# A minibinder for a Clp R domain

The target is a Clp R domain-containing protein from Acidobacteriota.

Target sequence: MFESYSDRARRVIFLARLESGTRGAEMIDVDDLLAALIIEDQSQITDTLSAMLGTSGTFVGHQEHQPFLPSEVTTTVLAAIQQSPPRSEAIPESTDMPISPALSETLAAASELRERLQSKEVRPLHLFAAVLGQKSKGAQLLRDAGITEERIVDEIRREDAF

Starting binder: GVKAVLKELRKAFEEAGGHDPKKILENKELKKALREAANLSPKHANELFDAVIDFLLRLMFGSEDADDLFEELDRKIEKILEEAAAS

Folding the sequences together gives this model.
């Protein structure tokens, strides 16, 4: 599932799993992924993972980058996600921590985008673009703020050229 | 040190009885091993933690045999240790 992911994207998925578990959710959902994406976009994922593992200063960050999202948008979206109660769905007994059907679609869309754009890896921006196709509260707030797939794809293409 | 990460990860996995990363990561001996491994160079510490993350994701979401995943992680750790010793 994640063999074509960059290390940054894998850390995002891992954080989404840890955060959903910490909230007591029965399943990982689109807005869990979106919250992790925002943390990575703000260059905070290394500190966040280190704090959760009790190993302050352990993870060394990748080079800092300019955030893709404006700070006002990140604040609004994170606040809305934190106010939402955990979603509870029936879980098959054989599943350790299932992903929601919407999140499954999102991950597939990110992989399809990587192939369509001929990117070497699924990166955080591929996942951002895929989230915009979803009906979650966080995704709607991004669209309301004027964040479009086209803007994200343009940035992916700039990353691919470097 | 760093070899302790593999040992403690296997113990934590067996004690958790499955693929629950919360139970695995709550293991205090694994946390201790990860903190001690952080004394590697920044490059090698990141390589180690990304290798562990990849292992846990494949364990949680993949259908691969756990023993095969542990064997692959062992090879990655040995390579990281060789690079760190040569630095």

All structures and effects on binding described here are computed, not measured.

## Helix 3 and the ends of helix 4

Step 1 makes the binder replacements Pro42→Glu/Asp74→Met. Pro42, in helix 4, grazes target Val60, while Asp74, in helix 5, has no lasting target contact. The variant is predicted to bind worse than the starting design, which remains the incumbent. Glu42 rests against Val60, but the binder shifts and loses contacts with target Asp96 and Arg17, which may explain the cost.

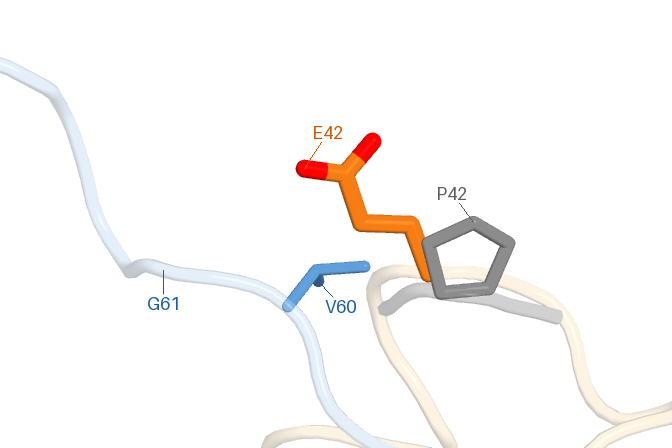
Pro42→Glu beside target Val60 and Gly61, with the old side chain gray, the new one orange and target residues blue. These views use one predicted model apiece and draw its polar contacts as dashes; a bond that most other predictions lack is treated as absent in the text.

Step 2 tries Arg35→Lys/Phe61→Met. Arg35, in helix 3, has no steady partner; Phe61, in helix 4, nestles among target Met1, Phe2, Ile28 and Ile99. The modelled interface deteriorates. Met61 reaches target Met97 but leaves Ile28 and Ile99, so a flexible chain may fill this hydrophobic pocket less well than a ring.

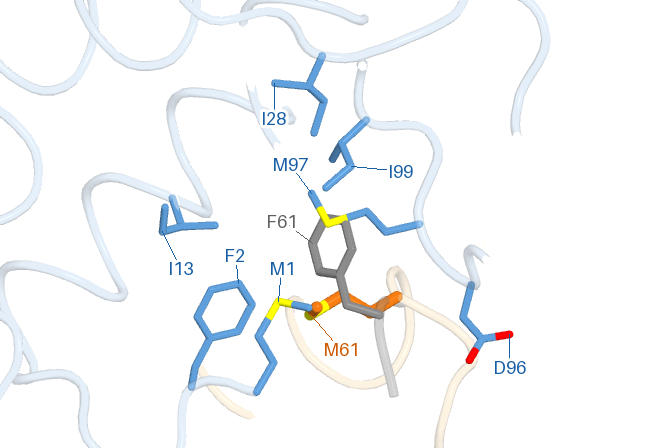
Phe61→Met among target Met1, Phe2, Ile28, Met97 and Ile99.

Step 3 introduces Lys31→Gln/Ala38→Ser in helix 3. Lys31 brushes target Leu53 and Thr55, and Ala38 brushes target Thr58. The pair is predicted to be beneficial and joins the incumbent. Gln31 hydrogen-bonds to the Leu53 backbone, Ser38 settles against Thr58, and binder Asp50 gains a hydrogen bond to target His62. Neutral polar groups seem to suit this edge.

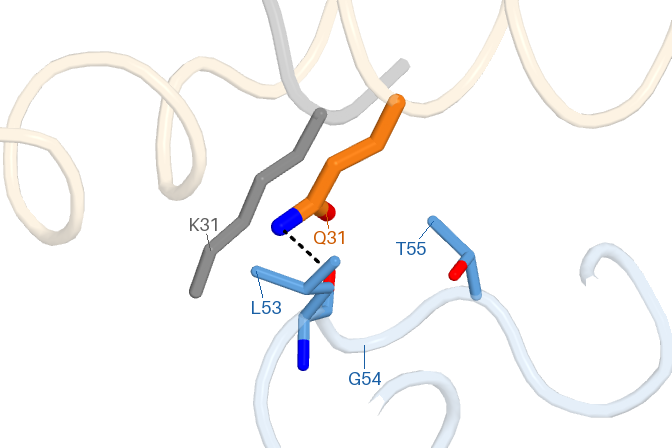
Lys31→Gln beside target Leu53, Gly54 and Thr55.

## The binder's loop and the charged patch

Step 4 tests His19→Tyr/Asp54→Gln. His19, in a loop, lightly touches target Arg17 and Asp96; Asp54, in helix 4, forms a salt bridge with target Arg10. The variant is predicted to bind much worse. Tyr19 lies against target Thr95 and Asp96, and Gln54 still meets Arg10, but losing the charge pairing is a plausible cause.

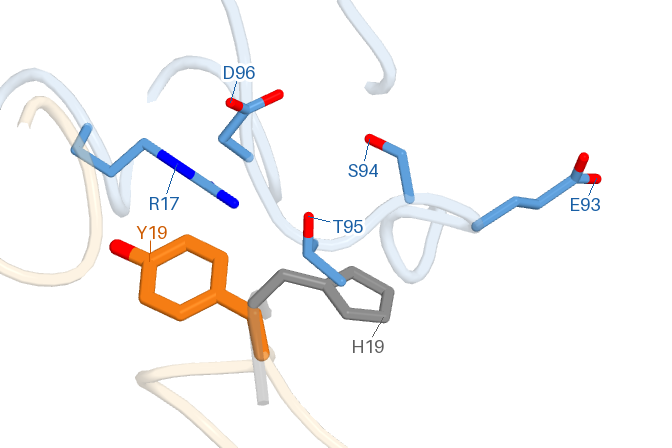
His19→Tyr near target Arg17, Thr95 and Asp96.

In step 5 the replacements are Pro42→Asn/Asp50→Glu. Pro42 now leans on target Val60. Asp50 pairs with target Arg11 and bonds to His62, close to the target's like-charged Asp7. The modelled interface deteriorates sharply. The Val60 contact and salt bridge survive, but the His62 bond disappears and binder Leu57 leaves target Phe2. Glutamate may be too long here.

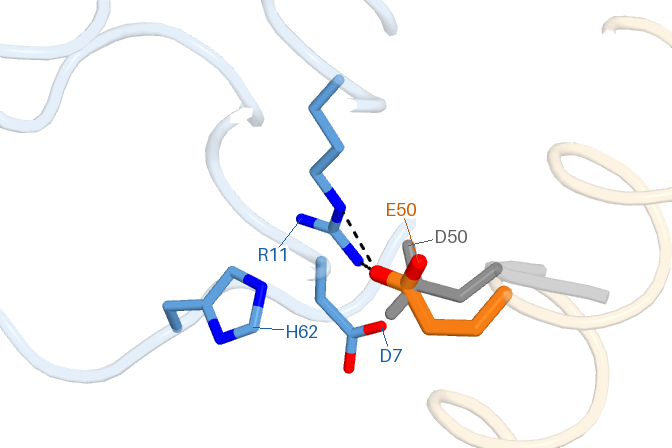
Asp50→Glu with target Asp7, Arg11 and His62.

Step 6 brings Val2→Ala/Pro21→Leu. Val2, in helix 1, has no regular target contact, and Pro21, in helix 2, sits against target Arg17 and Leu18. Predicted to bind better, this variant becomes the incumbent. Leu21 keeps only Arg17, and binder Leu25 loses target Phe14, so the contacts do not explain the gain.

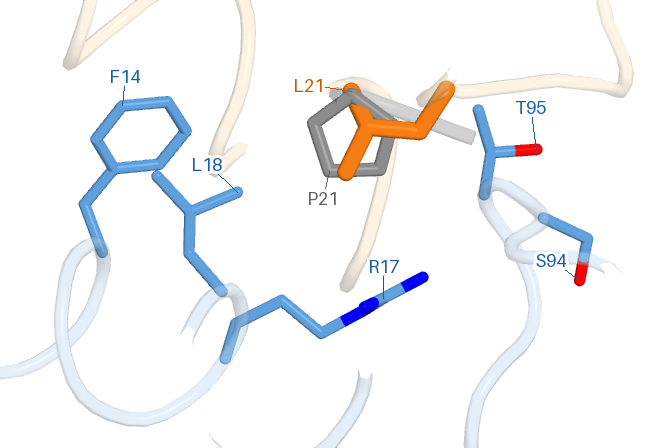
Pro21→Leu near target Phe14, Arg17 and Leu18.

## Along helix 4

Step 7 combines Asn46→Tyr/Met60→His. Asn46 hydrogen-bonds to target Arg11 and the Val60 backbone; Met60 covers target Phe14 and Arg17. The combination is predicted to be strongly deleterious. Tyr46 bonds to target Asp7 and Arg11, and His60 to Arg17, but the Val60 bond and Met60's contact with Phe14 are gone. New hydrogen bonds apparently cannot make up for them.

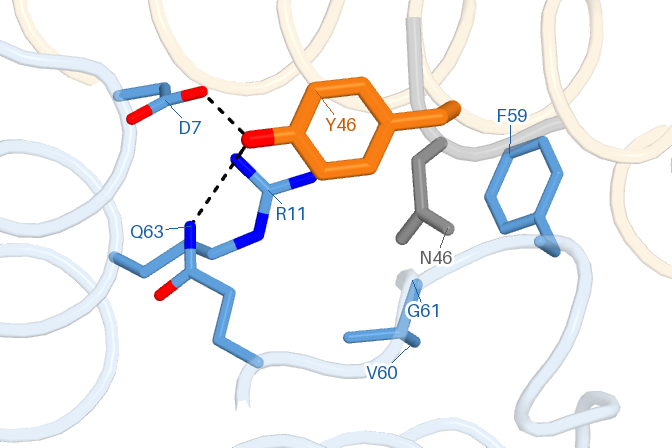
Asn46→Tyr among target Asp7, Arg11, Val60 and Gly61.

Step 8 makes Asp20→Glu/Ile53→Glu. The loop residue Asp20 skims target Glu93 and Ser94, while Ile53 presses on target Arg10 and Phe14. The variant is predicted to bind far worse and cannot be reliably placed on the target. Burying a carboxylate against Phe14 is probably costly, even with arginines nearby.

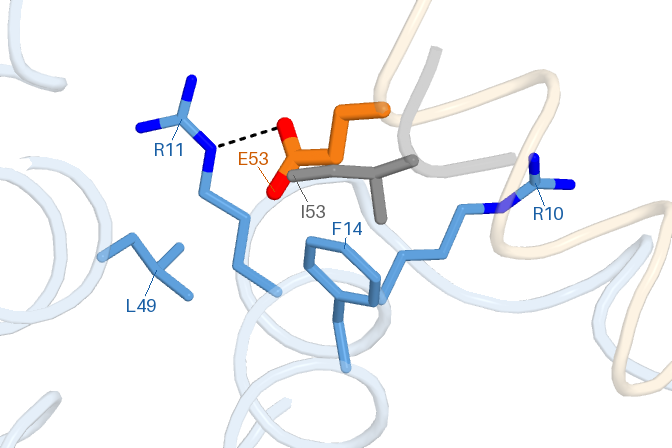
Ile53→Glu near target Arg10, Arg11, Phe14 and Leu49.

Step 9 pairs Ala45→Arg/Phe61→Leu. Ala45 just reaches target Phe59, and Phe61 contacts target Phe2 and Ile28. The modelled interface deteriorates greatly. Arg45 bonds to the backbone of target Thr58, but binder Ser38 loses that residue and Asn46 loses its bond to target Arg11. Leu61 retains only Phe2. Both crowding by arginine and an underfilled pocket could contribute.

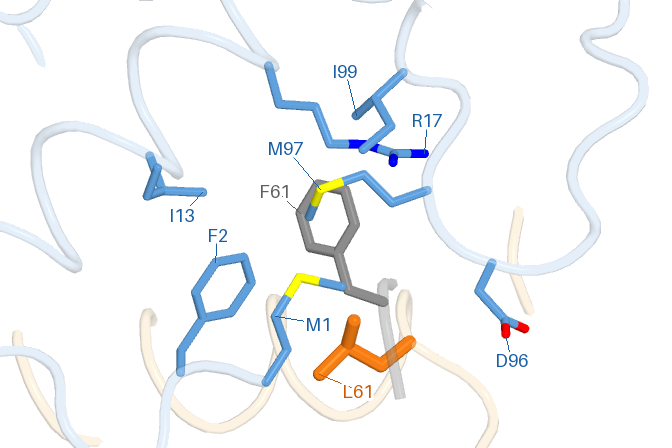
Phe61→Leu near target Met1, Phe2, Ile13 and Ile99.

Step 10 tries Gln31→His/Asp50→Asn. Gln31 now only skirts target Leu53 to Thr55, and Asp50 holds its salt bridge to target Arg11. The pair is predicted to be deleterious. His31 rests on Leu53, and Asn50 hydrogen-bonds to target Asp7 and Arg11, relieving the repulsion but giving up the salt bridge. Together with step 5, this suggests that both aspartate's charge and its length matter.

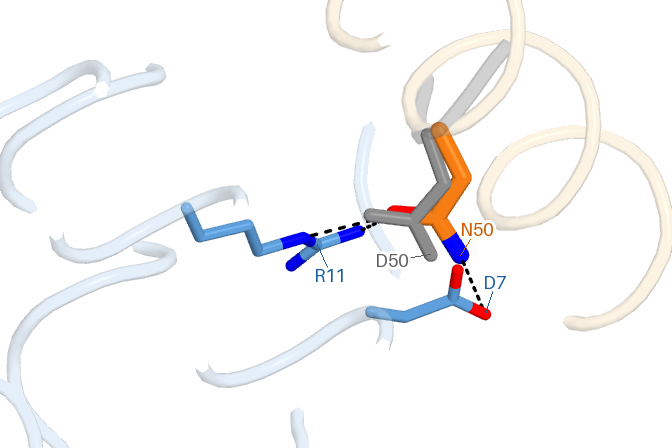
Asp50→Asn beside target Asp7 and Arg11.

Step 11 introduces Arg35→Gln/Phe49→Tyr. In the incumbent, Arg35 bonds to the backbone of target Gly54 and touches Thr55; Phe49 lies among target Arg11, Leu49, Leu53 and Phe59. The change is predicted to be neutral and is not kept. Gln35 bonds to the backbone of target Ser56 instead, and Tyr49 contacts target Thr58 and Phe59. Either both are tolerated or their effects cancel.

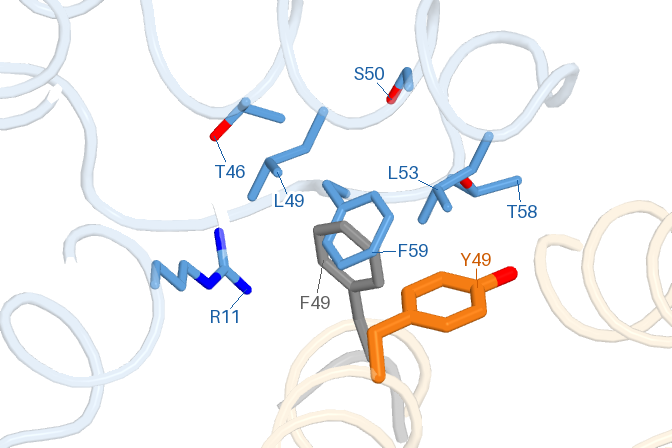
Phe49→Tyr among target Arg11, Leu49, Leu53, Thr58 and Phe59.

## Helices 3 and 4 together

Step 12 tests Leu34→Glu/Asp54→Glu. Leu34 rests on target Thr55, and Asp54 pairs with target Arg10. The variant is predicted to bind much worse, with no dependable binding arrangement. Glu34 puts charge where a hydrophobic side chain sat, and Glu54, like Gln54 earlier, may be too long. Either could be responsible.

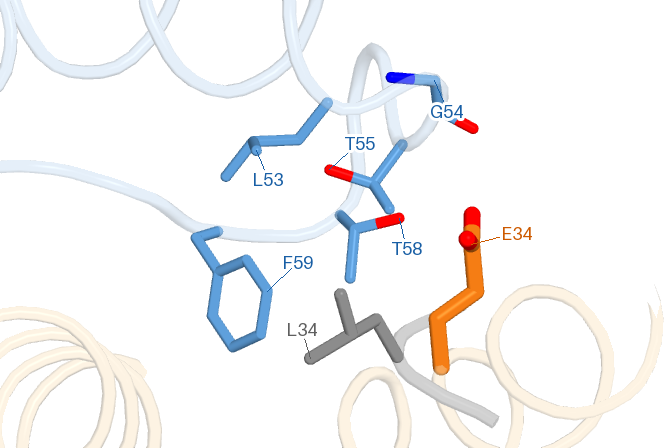
Leu34→Glu, overlaid on the incumbent's pose, near target Leu53, Thr55 and Phe59.

Step 13 makes Ser38→Ala/Phe49→Lys. Ser38 touches target Thr58, and Phe49 occupies the patch formed by target Arg11, Leu49, Leu53 and Phe59. The pair is predicted to be severely deleterious, and the binder's position becomes uncertain. Since the starting design accommodated Ala38, suspicion falls on lysine, which brings positive charge into a hydrophobic site beside Arg11.

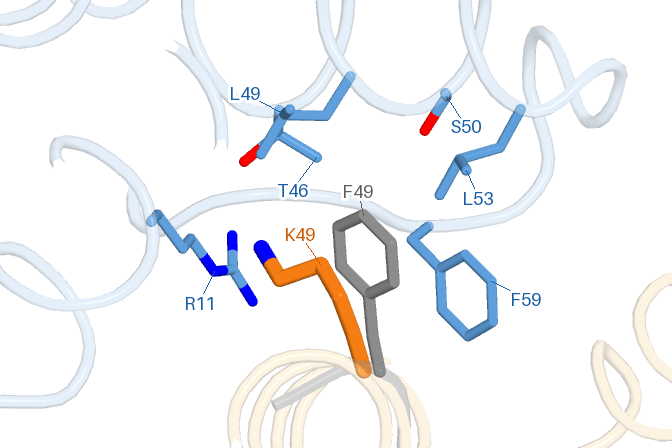
Phe49→Lys, overlaid on the incumbent's pose, among target Arg11, Leu49, Leu53 and Phe59.

Step 14 combines Arg35→Gln/Phe61→Ile. Arg35 meets target Gly54 and Thr55, while Phe61 meets target Phe2 and Ile28. The modelled interface deteriorates drastically, leaving no trustworthy placement. Gln35 was part of the neutral step 11, so Ile61 is the likelier cause. Like methionine and leucine, it lacks the broad ring this pocket seems to prefer.

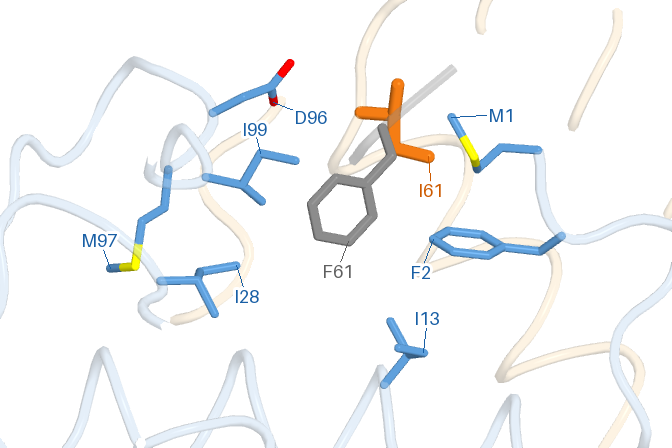
Phe61→Ile near target Met1, Phe2, Ile13, Ile28 and Ile99.

Step 15 joins Gln31→His/Phe49→Lys. Gln31 lies at the rim near target Leu53, and Phe49 sits in its hydrophobic patch. This variant is predicted to bind far worse, again without a settled position. His31 appeared in a milder loss in step 10, whereas both Lys49 variants lose their placement, which points to the lysine.

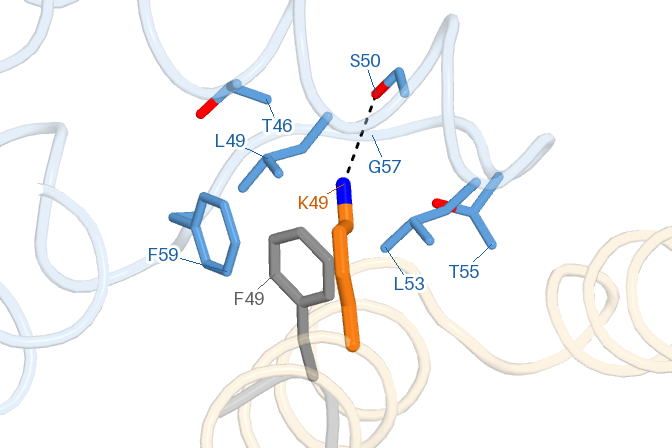
Phe49→Lys near target Leu49, Leu53 and Phe59.

## Around target Phe14

Step 16 brings Leu30→Phe/Leu56→Phe. Leu30, in helix 3, makes no sustained target contact, and Leu56, in helix 4, touches target Phe14. The modelled interface improves, and both replacements enter the incumbent. Phe56 keeps the Phe14 contact, while binder Ile53 gains target Arg11 and Phe61 gains target Ile13. Ring-to-ring contact may help, though Phe30 could also act through the binder's own fold.

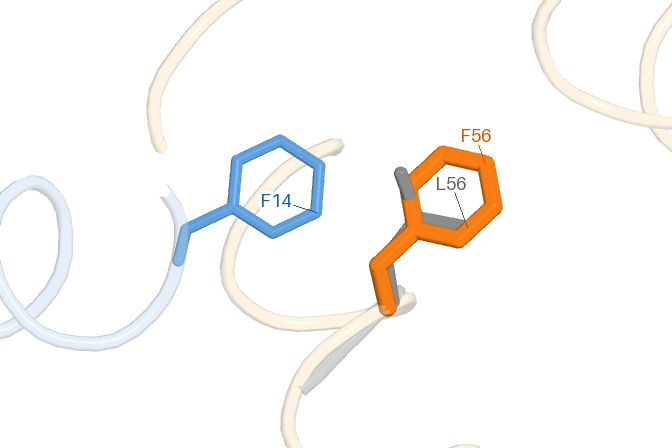
Leu56→Phe beside target Phe14.

Step 17 tries Phe56→Trp/Met60→His. Both old residues lie against target Phe14, and Met60 also touches target Arg17. The pair is predicted to be highly deleterious. Trp56 spreads across target Ile13, Phe14 and Arg17, while His60 moves to target Asp96 and Met97. The binder shifts, and helix 3 loses contacts with target Leu53 to Thr55. Tryptophan may be too bulky, and His60 again abandons Phe14.

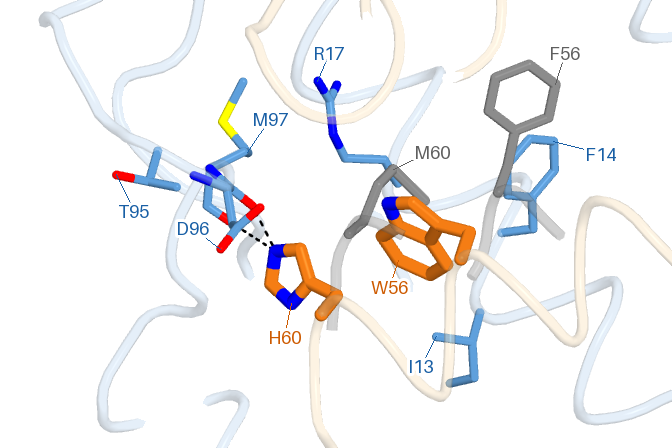
Phe56→Trp and Met60→His near target Ile13, Phe14, Arg17, Asp96 and Met97.

## The whole interface

The best design comes from step 16 and carries Val2→Ala/Pro21→Leu/Leu30→Phe/Lys31→Gln/Ala38→Ser/Leu56→Phe. It is predicted to bind far better than the starting design, and its interface is modelled with confidence.

Final binder: GAKAVLKELRKAFEEAGGHDLKKILENKEFQKALREASNLSPKHANELFDAVIDFFLRLMFGSEDADDLFEELDRKIEKILEEAAAS

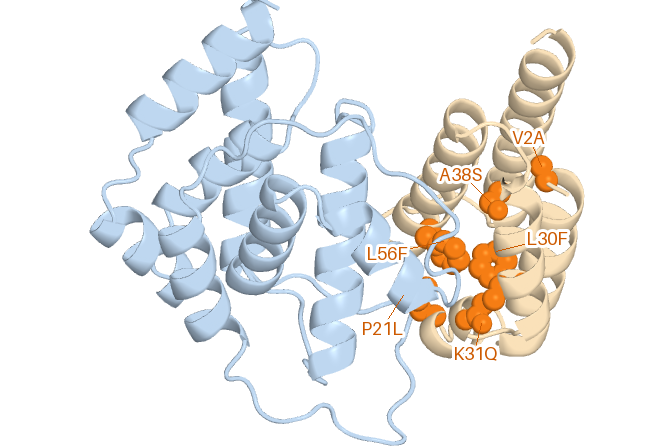
The final complex, with the target pale blue, the binder pale orange and side chains that differ from the start as orange spheres.

Because the replacements came in pairs, preferences at single positions are inferences. The predictions favor a hydrophobic face on binder helix 4. Ile53, Phe56, Leu57 and Met60 surround target Phe14. Phe61 fills the pocket formed by target Met1, Phe2, Ile13, Ile28 and Ile99, and an aromatic ring at binder position 49 meets target Phe59, with phenylalanine also reaching Leu49 and Leu53.

Alongside this face, they favor short polar side chains: Asp50 and Asp54 for target Arg11 and Arg10, and Asn46 for target Arg11 and the Val60 backbone. On helix 3, Gln31 and Arg35 bond to the target's backbone, while Leu34 and Ser38 rest against target Thr55 and Thr58.

The predictions argue against charge at binder positions 34, 49 and 53, nonaromatic substitutes for Phe61, and lengthening or neutralizing Asp50 or Asp54. Histidine at 60 also looks best avoided, as do bulky arginine at 45, tyrosine at 46 and tryptophan at 56, whose new contacts came with the loss of established ones.